# Mutating a minibinder against an HD/PDEase domain-containing protein

The binder covered a surface of helices and loops on its target, an HD/PDEase domain-containing protein, where exposed leucine, phenylalanine and valine side chains lay among many charged ones. The 94-residue minibinder met this surface mainly through its second and fourth helices. All structures and binding effects described here were computed, and none was measured.

Target sequence: MKNKLKDLFQDLLDLIEDRALADKVVDVLTDAAEQGNWQPEDLEKIPFTLLTNTQGINLIEHTKAVTYASLGIADALEKAYKNLPYSINRDWLIAGGILHDVGKFIEIGRDENGNYIKSHRGKLLRHPISGAILAAHHGLGEEIQNIIANHAKEGEGRPQRIETVLIHQADFATFNPMVMMEKKILIT

Starting binder sequence: GLSWTEKLDFLVEKAVRQNSEDIYEGLVDLMVEAFNDEEYGKELQAFVDNVKDEGKIRTLIHAVRQYQRQEGSGMTKENKALAEKLLKKLEAKL

Here is the predicted structure of the unmutated complex.
């Protein structure tokens, strides 16, 4: 499990300067996948959401797309603004991006026919909550916990770190077109 | 406090304007309530019978299909029939 997750995220993990942080990120991913009773061969088959037709986009692909998009927004702001009025922590942005949906390994399960469903544990705790608990358990700082806990509706209209704001917008940018496709209002 | 029907109308109206995850999480929570409670189920059916706005109709279709995906084989035979009935009514309005 651990080696597979490390391999799947190696491109992003290599961008984290703090090597101890990178190791903790892998530990959180591994713990979540094991708690969800997933096998290594399952990881690239889990849909990124149950909220819309995903067209085969999996949780790993979505997580990486959000993280790369967040980095892209951060890079654009730093390049274009002569005086950026806030500070973006690159390590926290990458770690938070990789981990923002980690609770979905627990929130999403399978029924007896192999359909992806909301698990019993997912009915008790939403993935921002379970993900933040996992991050805290593995000793990730409160800044990364803020990203995970507040990247979705739980953080809307509340104080957020800048990294949380960027990840939330990137997450929406990847999600919205999929809903528009299912509603038949995306021009293709 | 908003009533159940007022919450549904509020979220459906917001979803017409913005397809955020939090709106669709809220909509599926209301579907779970309606499929597990006879009174809310009647309120959902009445809302579906009266809805005319195309954006709201497409949003309701999406929310019912989202509920079906989330529950999977765990849906009762009665709830499968109700979901199909609601979808048929909504699709006929388009």
């Amino acid at each position: 499990m651990k080696n597979k997750l490390k391999d799947l995220f190696q491109d992003l993990l290599d961008l984290i300067e703090d090597r101890a942080l990178a190791d903790k990120v892998v530990d959180v991913l591994t713990d979540a996948a094991e708690q969800g009773n997933w096998q290594p061969e399952d990881l690239e088959k889990i849909p990124f959401t149950l909220l819309t037709n995903t067209q085969g986009i999996n949780l790993i692909e979505h997580t990486k797309a959000v993280t790369y998009a967040s980095l892209g927004i951060a890079d654009a702001l730093e390049k274009a603004y002569k005086n950026l009025p806030y500070s973006i922590n690159r390590d926290w942005l990458i770690a938070g991006g990789i981990l923002h949906d980690v609770g979905k390994f627990i929130e999403i399960g399978r029924d007896e026919n192999g359909n992806y469903i909301k698990s019993h544990r997912g009915k008790l705790l939403r993935h921002p909550i379970s993900g933040a608990i996992l991050a805290a358990h593995h000793g990730l700082g409160e800044e990364i916990q803020n990203i995970i806990a507040n990247h979705a509706k739980e953080g809307e209209g509340r104080p957020q770190r800048i990294e949380t704001v960027l990840i939330h917008q990137a997450d929406f940018a990847t999600f919205n077109p999929m809903v528009m496709m299912e509603k038949k209002i995306l021009i293709t | 406090g908003l009533s159940w029907t007022e919450k549904l109308d509020f979220l459906v109206e917001k979803a017409v304007r913005q397809n955020s995850e939090d709106i669709y999480e809220g909509l599926v929570d209301l579907m779970v309530e309606a499929f597990n409670d006879e009174e809310y189920g009647k309120e959902l059916q009445a809302f579906v019978d009266n809805v005319k706005d195309e954006g709201k109709i497409r949003t309701l279709i999406h929310a019912v299909r989202q509920y079906q995906r989330q529950e999977g084989s765990g849906m009762t035979k009665e709830n499968k029939a109700l979901a199909e009935k609601l979808l048929k009514k909504l699709e006929a309005k388009l």

## Round 1: R58K

Binder Arg58, in helix 4, hydrogen-bonded to the backbone of target Lys183. With R58K, predicted affinity stayed about level with the starting design, which was retained. The shorter lysine only grazed target Lys183, Lys184 and Ile185, while binder Glu71 gained a salt bridge to target Lys123. The lost hydrogen bond was apparently minor or compensated.

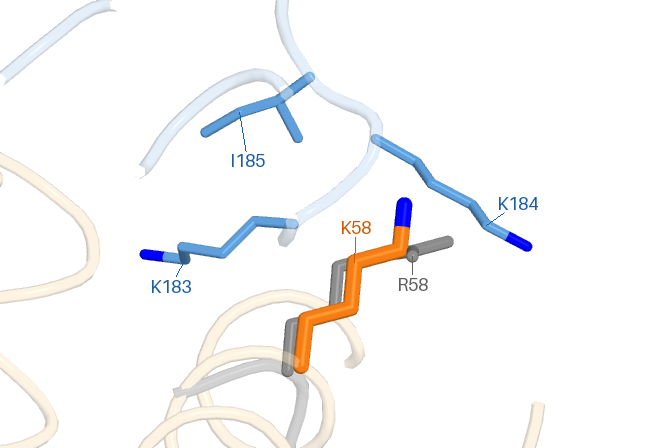
R58K beside target Lys183, Lys184 and Ile185, with the old side chain gray, the new one orange and target residues blue. Only one of the repeated predictions is pictured each time, with dashes for its possible hydrogen bonds; the text follows the consensus of the predictions, so the two can differ.

## Round 2: V28A

Binder Val28, in helix 2, had no lasting contact with the target. In silico, V28A raised affinity, and the mutation was carried forward. Alanine made no lasting contact either, although binder Gln70 now rested against target Leu50. The smaller side chain may have let the helices settle differently, but the contacts did not establish a cause.

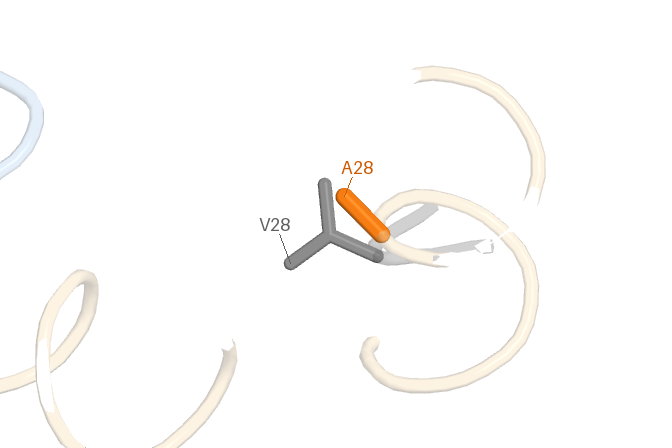
V28A, with no target residue near enough to be drawn.

## Round 3: N19F

Asn19, in a binder loop, hydrogen-bonded to target Asn176 and Lys183 and lay against Val179. N19F roughly matched the best design so far in the predictions and was set aside. Phenylalanine contacted target Asn176, Val179, Met180 and Ile185, so broader packing probably offset the lost hydrogen bonds.

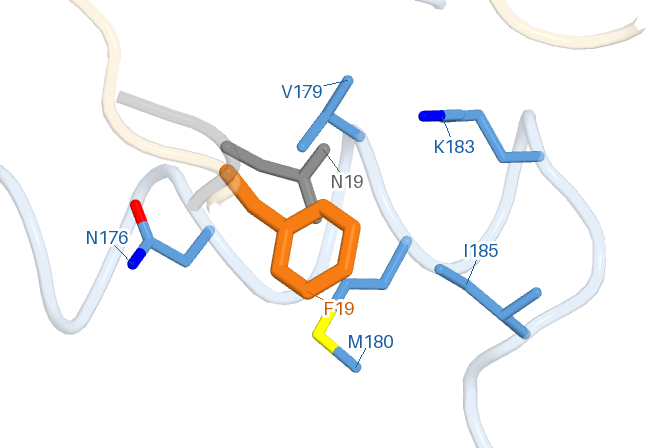
N19F with target Asn176, Val179, Met180, Lys183 and Ile185.

## Round 4: H62V

Binder His62, in helix 4, sat against target Thr52, Val179 and Glu182. Under H62V, predicted affinity rose sharply, and the mutation was kept alongside V28A. Valine retained only the Glu182 contact, but its neighbors gained partners. Binder Arg65 formed a salt bridge with target Glu182, binder Gln66 hydrogen-bonded to the backbone of target Leu51, and binder Gln70 reached target Lys118. A compact nonpolar residue likely let helix 4 seat better.

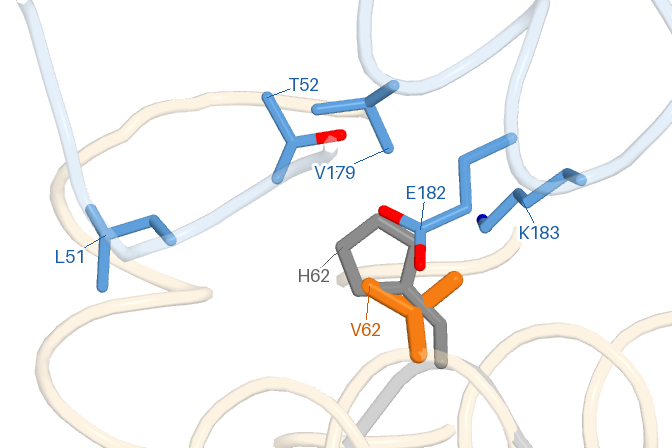
H62V with target Leu51, Thr52, Val179, Glu182 and Lys183.

## Round 5: T59D

Binder Thr59, in helix 4, hydrogen-bonded to target Lys183. T59D registered a drop in computed affinity and was discarded. Aspartate formed a salt bridge with the same lysine, but the pairing may not have repaid the cost of stripping water from a carboxylate.

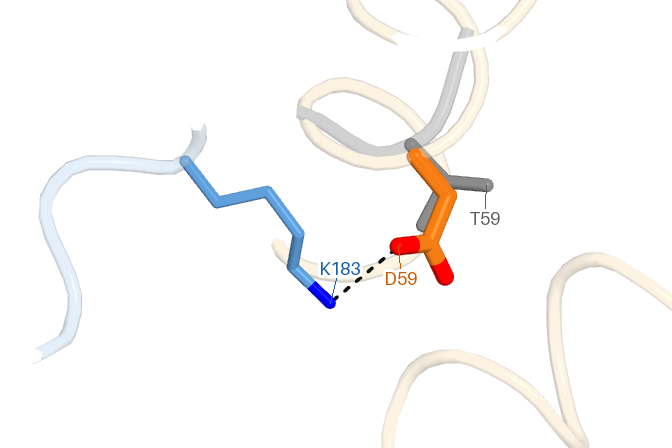
T59D beside target Lys183.

## Round 6: R69V

Binder Arg69, in helix 4, lay against target Thr52 and formed a salt bridge with Glu182. R69V was expected to lower affinity, so arginine stayed. Valine touched target Leu50 instead, and binder Ser73 lost a hydrogen bond to target Asn113. A small hydrophobic contact seemed a poor substitute for arginine's reach and charge.

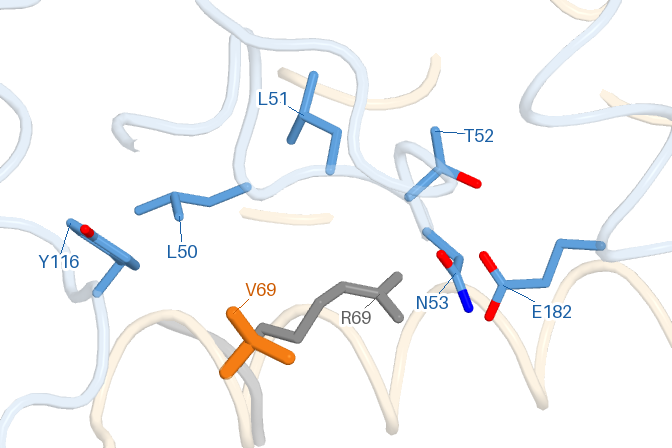
R69V with target Leu50, Thr52 and Glu182 among the surrounding residues.

## Round 7: E25R

Binder Glu25, in helix 2, contacted target Leu51, Arg126 and Lys153, forming a salt bridge with Arg126. The modelled E25R variant underperformed the best design so far and was dropped. The new arginine still touched target Arg126 but placed positive charge near both it and Lys118, probably turning attraction into repulsion.

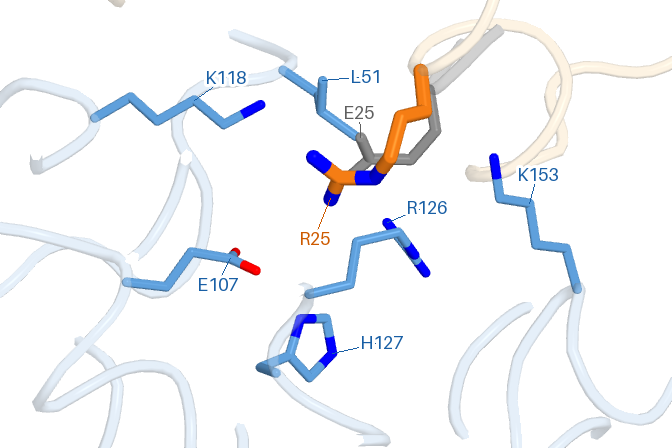
E25R with nearby target residues including Leu51, Lys118, Arg126 and Lys153.

## Round 8: R69F

Binder Arg69, still touching target Thr52 and paired with Glu182, was next replaced by an aromatic residue. Under R69F, predicted affinity fell steeply, and the mutation was rejected. Phenylalanine merely brushed target Leu50, Tyr116 and Ile117, and binder Ser73 again lost its bond to target Asn113. Like valine, the ring gave up the salt bridge, but it found little packing in return, which may explain the larger loss.

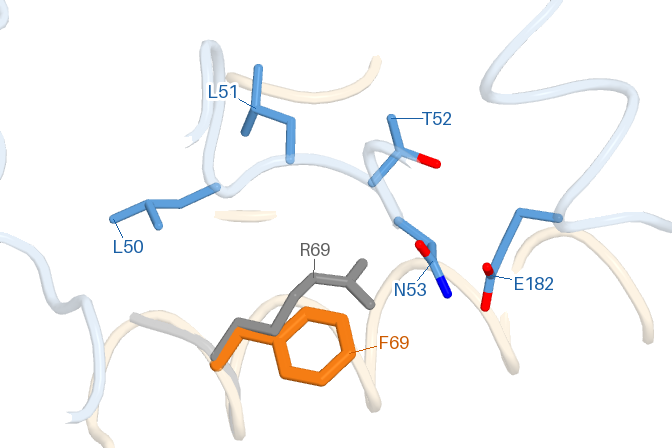
R69F with target Leu50, Leu51, Thr52, Asn53 and Glu182.

## Round 9: D29N

Binder Asp29, in helix 2, formed a salt bridge with target Lys153. Computed affinity for D29N was essentially flat, and aspartate was retained. Asparagine made only glancing contact with that lysine, while binder Glu25 left target Leu51 and gained a salt bridge to Lys118. The new pair may have compensated for the old.

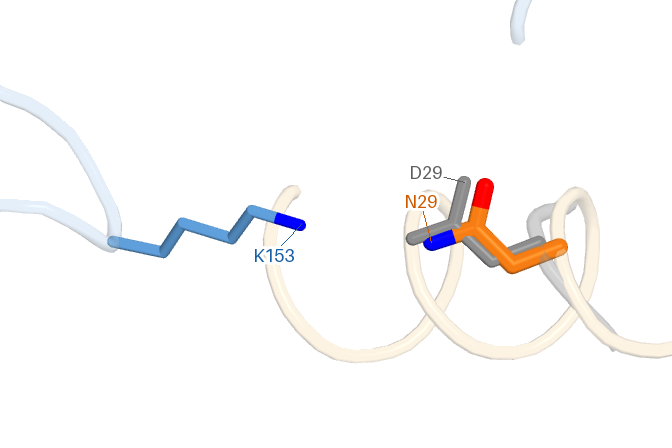
D29N beside target Lys153.

## Round 10: E71K

Binder Glu71, in helix 4, formed a salt bridge with target Lys123. In silico, E71K did not appreciably alter affinity, and it was not adopted. The mutation put two positive charges close together, a pairing perhaps tolerated because flexible lysines can turn toward water.

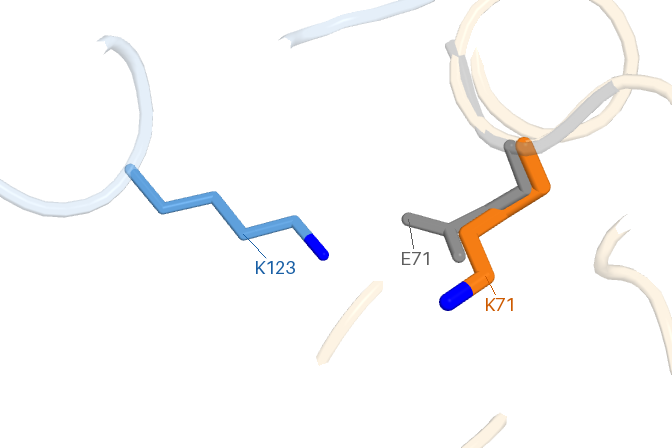
E71K beside target Lys123.

## Round 11: Q66A

Binder Gln66, in helix 4, rested on target Leu51 and hydrogen-bonded to its backbone. Q66A outperformed the best design so far in the predictions and joined V28A + H62V. Alanine kept the Leu51 contact without the hydrogen bond, and binder Arg58 and Ser73 each lost a hydrogen bond too. A small nonpolar group plausibly suited the leucine well enough to outweigh those losses.

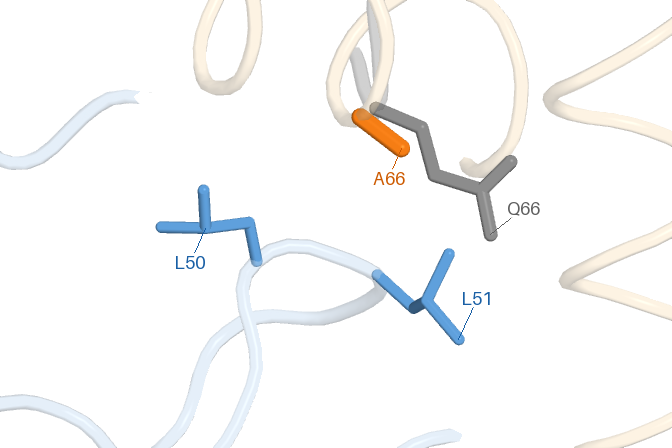
Q66A with target Leu50 and Leu51.

## Round 12: R58W

Binder Arg58 now lay against target Lys183 and Lys184, close to the latter's positive charge. Under R58W, predicted affinity held roughly steady, and arginine remained. Tryptophan removed the like-charge pairing and contacted target Glu182, Lys183 and Lys184, while binder Tyr24 lost contact with target Phe175. Together with R58K, this suggested a tolerant position.

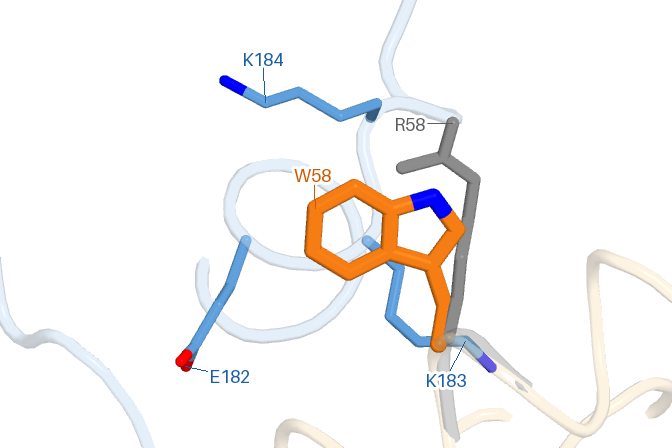
R58W with target Glu182, Lys183 and Lys184.

## Round 13: R65H

Binder Arg65, in helix 4, formed a salt bridge with target Glu182. R65H registered little change in computed affinity and was not kept. Histidine hydrogen-bonded to the same glutamate, which may have been an adequate replacement, although several contacts elsewhere also shifted.

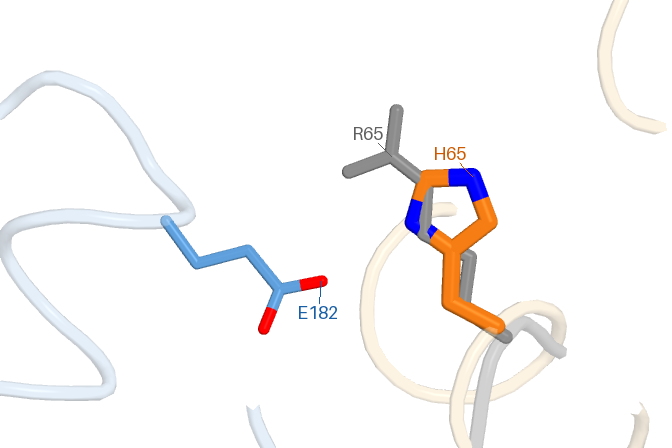
R65H beside target Glu182.

## Round 14: A66R

Binder Ala66 sat against target Leu51. A66R was expected to lower affinity substantially, so alanine stayed. Arginine still touched the leucine but brought its charge near target Lys118, and binder Asp22 lost a hydrogen bond to the backbone of target Lys153. Bulk and repulsion probably both contributed, consistent with alanine's advantage over glutamine.

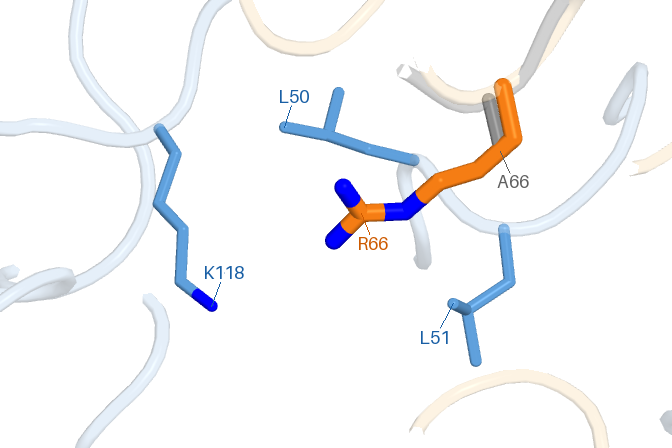
A66R with target Leu50, Leu51 and Lys118.

## Round 15: L2M

Leu2, in the binder's N-terminal loop, had no persistent contact with the target. The modelled L2M variant stood about equal with the best design so far and was set aside. Methionine did not engage the target either, as might be expected of a conservative change outside the interface.

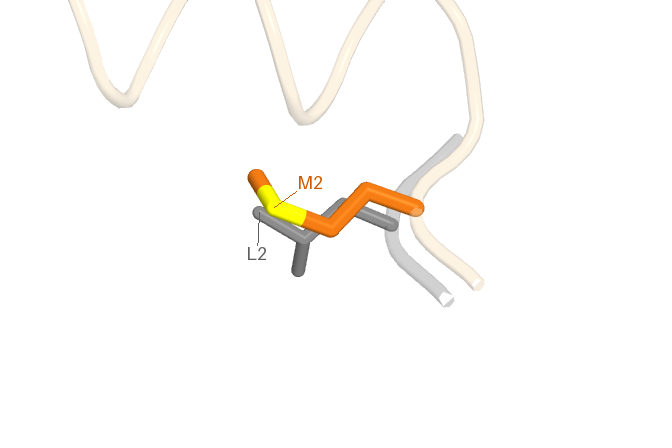
L2M, with no target residue close enough to appear.

## Round 16: V62N

Binder Val62 rested against target Glu182. Under V62N, predicted affinity went down, and valine was retained. Asparagine kept that contact amid mixed changes elsewhere, including the separation of binder Tyr24 from target Phe175. Because the two side chains are similar in size, valine's nonpolar character or branched shape likely mattered as well as its compactness.

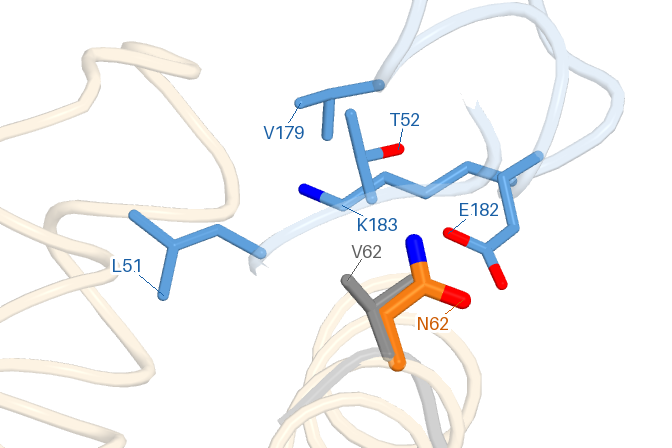
V62N with target Leu51, Thr52, Val179, Glu182 and Lys183.

## Final design: V28A + H62V + Q66A

The best design overall carried V28A + H62V + Q66A. It ranked far above the start, and its interface was predicted with confidence.

Final binder sequence: GLSWTEKLDFLVEKAVRQNSEDIYEGLADLMVEAFNDEEYGKELQAFVDNVKDEGKIRTLIVAVRAYQRQEGSGMTKENKALAEKLLKKLEAKL

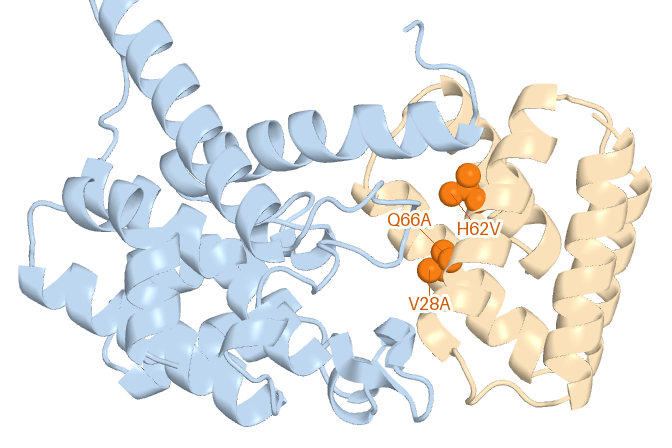
The final complex, with the target pale blue, the binder pale orange and the side chains of V28A + H62V + Q66A as orange spheres.

## What the target wants from a binder

The predictions favored small nonpolar side chains on binder helix 4: valine at position 62 against target Glu182, and alanine at 66 against target Leu51. Alanine was also preferred to valine at binder position 28, for no clear reason. Two charged binder residues appeared worth preserving: Arg69, paired with target Glu182, and Glu25, paired with target Arg126. Binder Glu21, Asp22 and Tyr24 covered the hydrophobic target patch of Phe172, Phe175 and Val179, but were never varied. Binder positions 2, 19, 29, 58, 65 and 71 tolerated the replacements tried.

On the binder, the predictions disfavored histidine or asparagine at 62, long polar side chains at 66, valine or phenylalanine at 69, arginine at 25 and aspartate at 59. Overall, they favored a well-seated helix with selected charge pairs over simply adding hydrogen bonds or salt bridges.